Engineer: The target is L-2-amino-thiazoline-4-carboxylic acid hydrolase from Clostridium, possibly just one domain of it.

Target sequence: MNYSDTNFKDLKSICTQKYGNEKGLCIYNKAEENFRKMKIEADYRNSDVIKWHMTKYIFPALAYYMSLLEYGFSTENAYKNILEETQKYAMIMKKKNQILGKIPFFYYLFKIGCKKVMNKNYPNEGWETEWIRYDNKEVHLNIKRCVYFEVTSQYGHPELCTVFCANDTTTFSGYLPKVKFERSGTIAEGKRFCDFHFKNN

Starting minibinder, 73 residues: SRRRSDEIRFAIALLRQAIAFLRRQGLIDEQTYRRLDAMLDAMERSADDDDDDADDDAIAFLVDIIFGALEDL

The predicted pose of the binder on its target:
Amino acid sequence: MNYSDTNFKDLKSICTQKYGNEKGLCIYNKAEENFRKMKIEADYRNSDVIKWHMTKYIFPALAYYMSLLEYGFSTENAYKNILEETQKYAMIMKKKNQILGKIPFFYYLFKIGCKKVMNKNYPNEGWETEWIRYDNKEVHLNIKRCVYFEVTSQYGHPELCTVFCANDTTTFSGYLPKVKFERSGTIAEGKRFCDFHFKNN
Amino acid sequence: SRRRSDEIRFAIALLRQAIAFLRRQGLIDEQTYRRLDAMLDAMERSADDDDDDADDDAIAFLVDIIFGALEDL
């Protein structure tokens, strides 16, 4: 697996367009080297779902971020470049959620599937989920542990994790107006847990 | 239980509306729609069955397909 098999599939051309042919290729090649090393070192926790999150998203983002830093970008500028790429994907997911959100009685459909879909896609190898409220007015859960924060922290860059948190906000905003997503804090911001609220709006 | 059976029937009704909507929007083809609708018919026939885990797994499977139908857009 290389960058073309990830959520950053166009990174080579993006780098040459943004940073020039010579410098952009150097940044891309360093990102590819970082990504390869991360895959070799990885503990996938005996989980195909964790492996998917790591190889398709966390590692490609982190490897690119670290390459930008190694080429002298400030943390702010490196972060913005990662966020720009991840938001392209989040906007696609938002558009898909806008279509789903038009389904009649969508809150109730969301509610009947939410727990099972979340447990499948965010299993306990990577997340610790506490279900607080699950009724006709609100689905409320707390995330007490998150593999995205764990992995970014392992590589010394916990500050990058908020990029992925921002993707959740963008993605879930697509369910409006029938389902309103709210979150007041995240582990990546220093809170004890991420509070997720999906309100029947 | 009767309450659980009513919950399953309500879920089936929601899922039927969802797949009909997706079919009308052209987001799933007729073949996929007929397969999903047949699964819902089977669930409805067994709705009074007390096997709650099988019903929950079937519901989750159908919701996952509905939410996943848009992955190729």

What is the site like?

Analyst: It is mostly helical, with hydrophobic residues such as L100, Y108, L109 and I112, a loop of I103, P104 and F105, and several lysines. The binder meets it with helices 1 and 3. All structures and binding effects here are computed, not measured, and may be mistaken.

Engineer: What does the mutation V63→H do in helix 3?

Analyst: It is predicted to be harmless, with no real gain, so the starting design stays. Histidine keeps valine's contact with target G113 and hydrogen-bonds to the L109 backbone, perhaps offsetting the cost of burying a polar group.

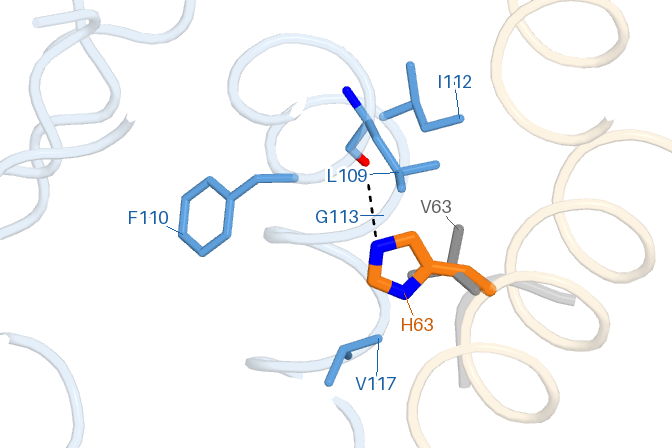
V63→H near target L109 and G113, with the old side chain gray, the new one orange and target residues blue. Dashes in these pictures mark polar contacts in a single prediction; a bond that most other predictions lack is treated as absent in the text.

Engineer: And A18→Y, in helix 1?

Analyst: Computed binding goes down sharply, with no reliable placement of the binder. Alanine sits against target I103, probably leaving too little room for a ring.

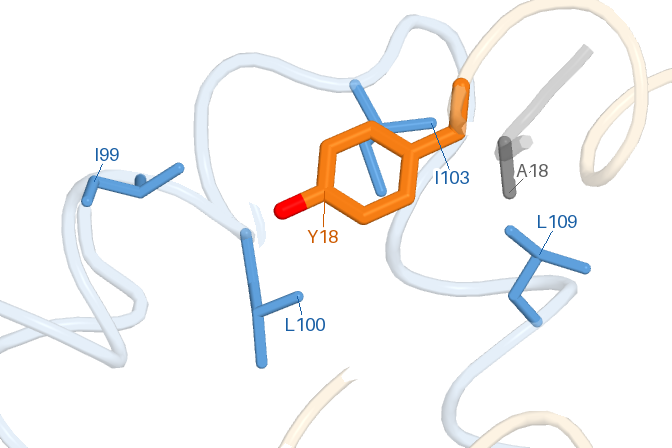
A18→Y near target I99, L100, I103 and L109.

Engineer: How does I59→W fare in helix 3?

Analyst: It is expected to hurt. Tryptophan keeps isoleucine's contact with target I112 and adds K116, while binder Q17 reaches P104. These gains don't explain the decline.

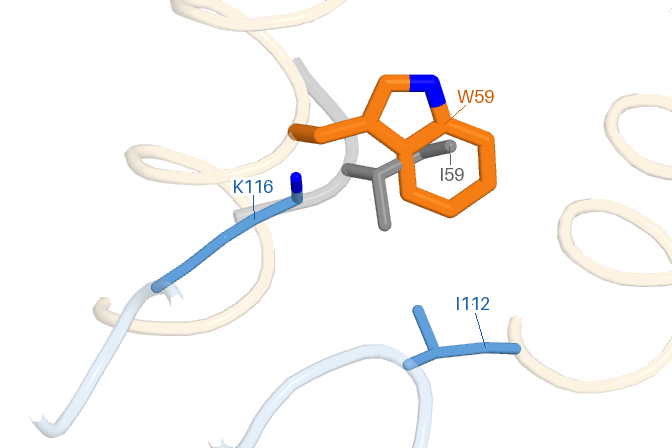
I59→W beside target I112 and K116.

Engineer: What about L14→E, I59→V and F67→D together?

Analyst: The modelled interaction gets much weaker, and the binder's position becomes uncertain. L14, in helix 1, normally touches target F105, Y108 and I112, and F67, in helix 3, touches L100 and F106. Burying acids there is probably costly, though no mutation is isolated.

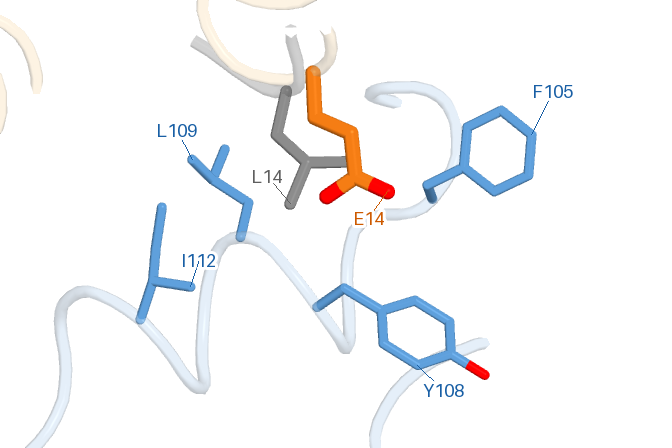
L14→E near target F105, Y108, L109 and I112, with the variant laid onto the earlier design's pose.

Engineer: And L14→V, D64→M and F67→I?

Analyst: The trio is predicted to weaken binding. V14 gains target L109 but loses Y108 and I112, while I67 gives up L100 and F106 and only grazes V117. Methionine at 64, in helix 3, lies against K116 and K120 but cannot keep aspartate's salt bridge to K120. Any of these losses could matter.

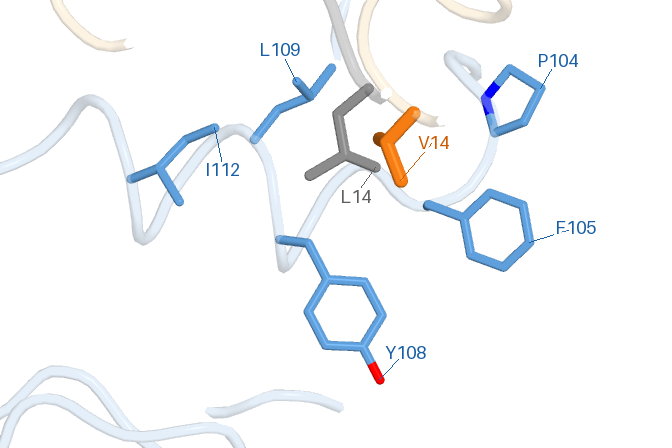
L14→V near target F105, Y108, L109 and I112.

Engineer: What comes of L15→Y in helix 1, with V63→W and I66→R in helix 3?

Analyst: They are expected to hurt badly, and no dependable pose emerges. Beforehand, L15 touches target L109, V63 meets G113, and I66 brushes L100 and I103. Extra bulk or a charge in this nonpolar area may be responsible.

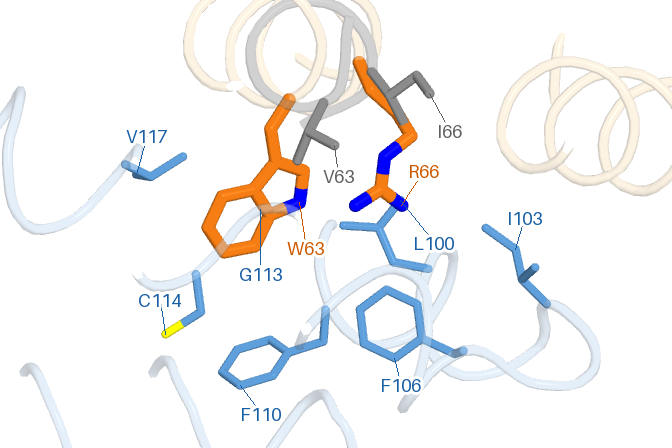
V63→W and I66→R near target L100, I103, F106 and G113.

Engineer: How about F21→W in helix 1?

Analyst: Computed binding goes up, making this the best design so far. Tryptophan touches the same target K102, I103 and P104, and its broader ring plausibly covers them better. Binder Q17 gains a hydrogen bond to the P104 backbone, while L70 lets go of K96.

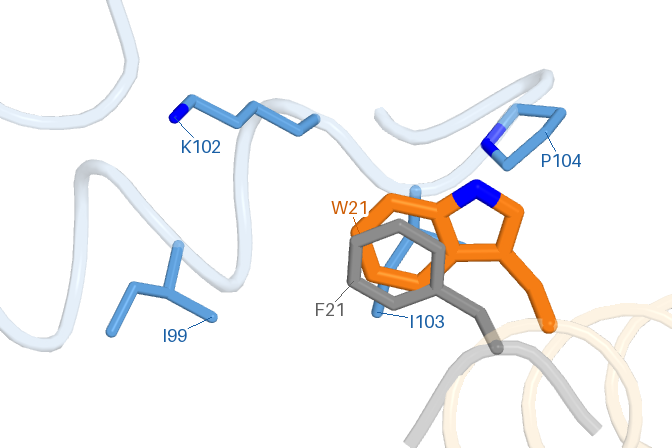
F21→W against target K102, I103 and P104.

Engineer: With W21 in place, what does L14→F do?

Analyst: It is predicted to be very harmful, leaving the binding pose in doubt. Leucine nestles against target Y108 and I112, where a rigid ring probably cannot fit.

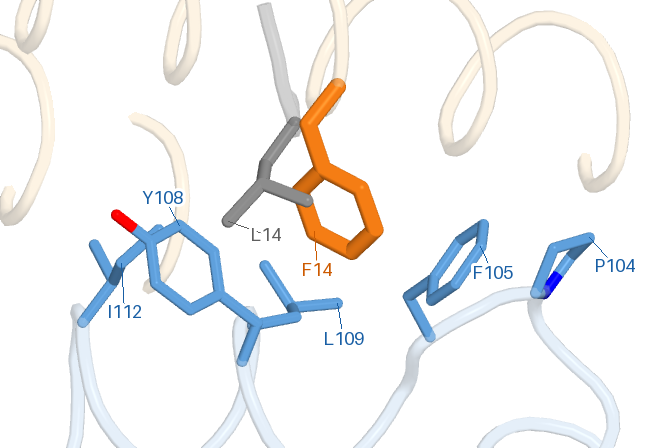
L14→F near target F105, Y108, L109 and I112.

Engineer: And A18→Y, A60→Y and F67→Y?

Analyst: Computed binding drops steeply, without a trustworthy pose. A60, in helix 3, lies against target K116, and Y67 would bring a hydroxyl toward hydrophobic L100 and F106. But A18→Y alone gave a similar result, so the other two can't be judged.

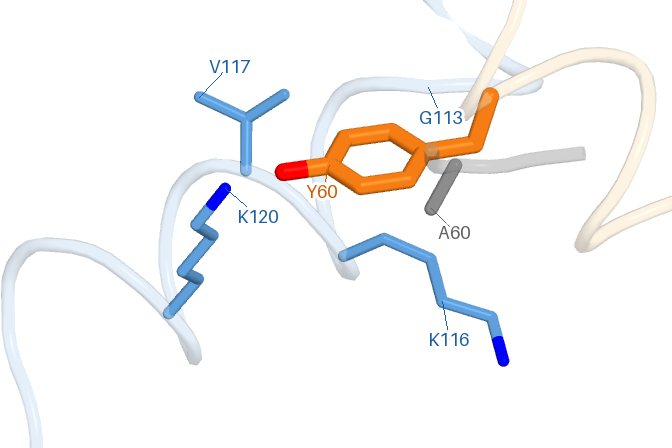
A60→Y near target G113, K116, V117 and K120.

Engineer: What happens with L70→V in helix 3?

Analyst: The modelled interaction gets stronger, so V70 joins W21 in the best design so far. Valine keeps target I99 and L100 and restores contact with K96, while binder E71 reaches M93. The shorter side chain may let the helix settle more snugly.

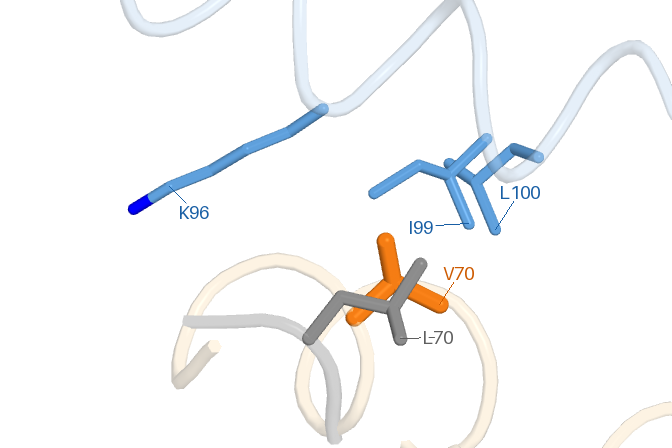
L70→V beside target K96, I99 and L100.

Engineer: What about F67→L?

Analyst: That mutation is predicted to be harmful. Leucine still touches target L100 but loses F106, suggesting that phenylalanine's reach and aromatic ring matter here.

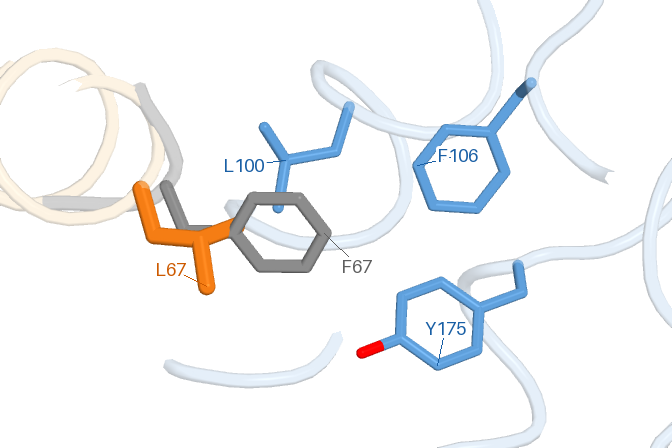
F67→L near target L100, F106 and Y175.

Engineer: How do L15→F, I59→V and the loop mutation L27→F fare?

Analyst: Computed binding goes down. The phenylalanines merely keep the leucines' partners, target L109 and I112 for position 15 and I99 for 27. V59 trades I112 for K116, and binder D57 loses a salt bridge to K116. The blame can't be assigned to one mutation.

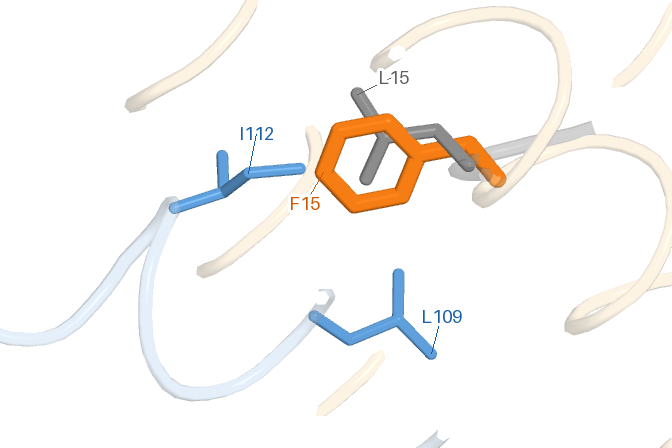
L15→F beside target L109 and I112.

Engineer: And A11→K and A13→G in helix 1, with E71→D in helix 3?

Analyst: This set is expected to hurt. K11 presses closer to target I112 than alanine does, but binder L14 loses Y108 and L15 loses I112. D71 keeps the backbone hydrogen bond to K96 and drops M93. Position 13 has no steady target contact, though glycine may loosen the helix.

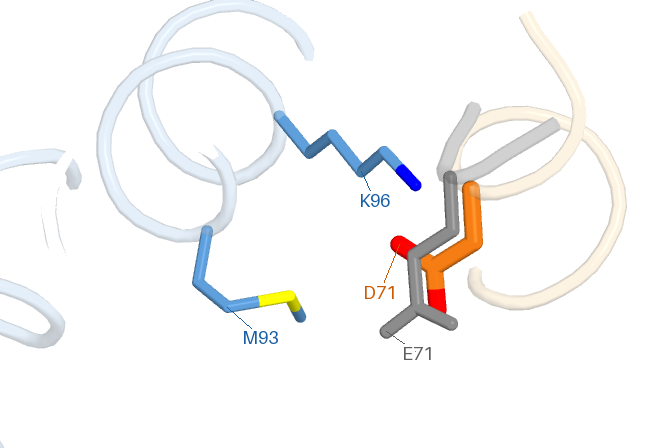
E71→D near target M93 and K96.

Engineer: What about L14→I, Q17→I and E71→D?

Analyst: Together they are predicted to strengthen binding, and all three enter the best design so far. I14 adds target L109 to F105, Y108 and I112. I17, also in helix 1, gives up glutamine's hydrogen bond but lies against both P104 and F105. D71 retains only the backbone hydrogen bond to K96. Better hydrophobic fit is a plausible reason, though no mutation is isolated.

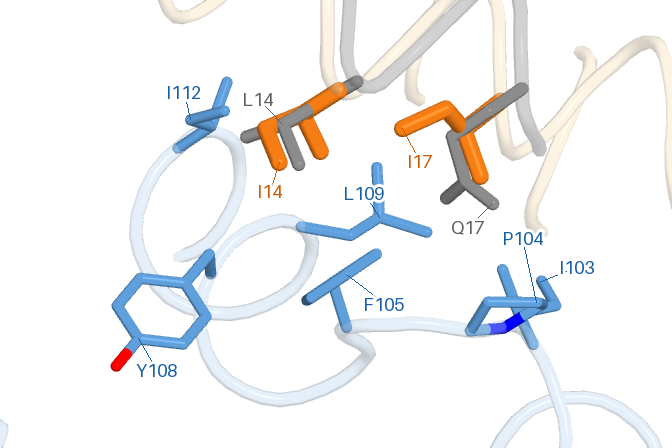
L14→I and Q17→I near target P104, F105, Y108, L109 and I112.

Engineer: What does I65→G do in helix 3?

Analyst: The modelled interaction gets weaker. Neither residue steadily touches the target, so the effect is presumably indirect: glycine may destabilize the helix or the binder's core.

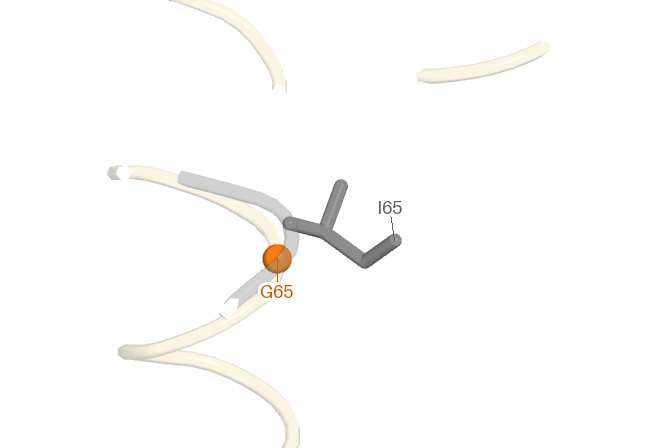
I65→G, with no target residue close enough to draw.

Engineer: And L15→F and L22→F, both in helix 1, with I59→L?

Analyst: They are predicted to weaken binding. F15 engages target L109 and I112, and F22 engages I103, where the leucines make only glancing contact. However, L59 eases off K116, and binder I66 and F67 lose L109. Added bulk on helix 1 may displace helix 3.

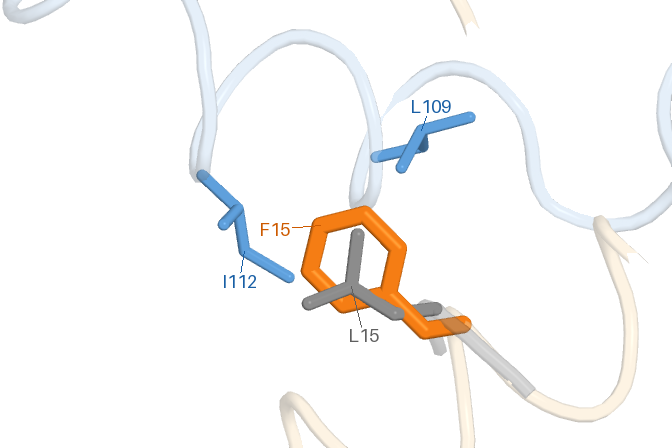
L15→F near target L109 and I112.

Engineer: Which design comes out best overall?

Analyst: The one carrying L14→I, Q17→I, F21→W, L70→V and E71→D. Its predicted binding is far stronger than at the start, with a confidently modelled interface.

Final sequence: SRRRSDEIRFAIAILRIAIAWLRRQGLIDEQTYRRLDAMLDAMERSADDDDDDADDDAIAFLVDIIFGAVDDL

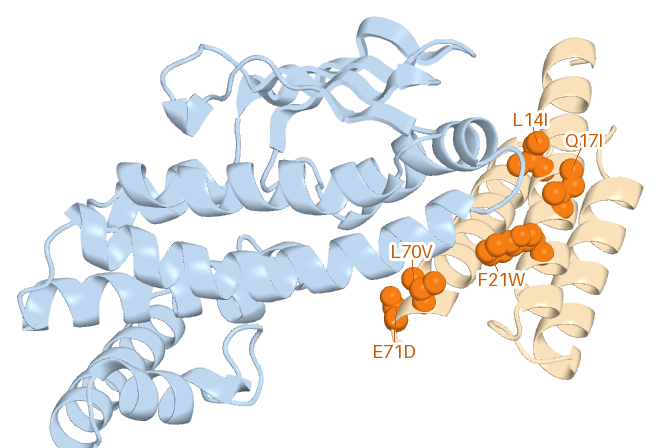
The final complex, with the target pale blue, the binder pale orange and the side chains that differ from the start as orange spheres.

Engineer: So what does this target want from a binder?

Analyst: The predictions favor closely fitted hydrophobic side chains. On helix 1, that means isoleucine at 14 against target F105, Y108, L109 and I112, isoleucine at 17 against P104 and F105, small alanine at 18, and tryptophan at 21 over K102 to P104. The two isoleucines are supported only as part of a combination.

On helix 3, they favor isoleucine at 59, phenylalanine at 67 against target L100, F106 and L109, and compact valine at 70 against K96, I99 and L100. The polar anchors retained are D64's salt bridge to target K120 and D71's backbone hydrogen bond to K96.

They disfavor large rings at 14, 18 and 59, a smaller side chain at 67, glycine at 65 and, less certainly, charges in the hydrophobic patch.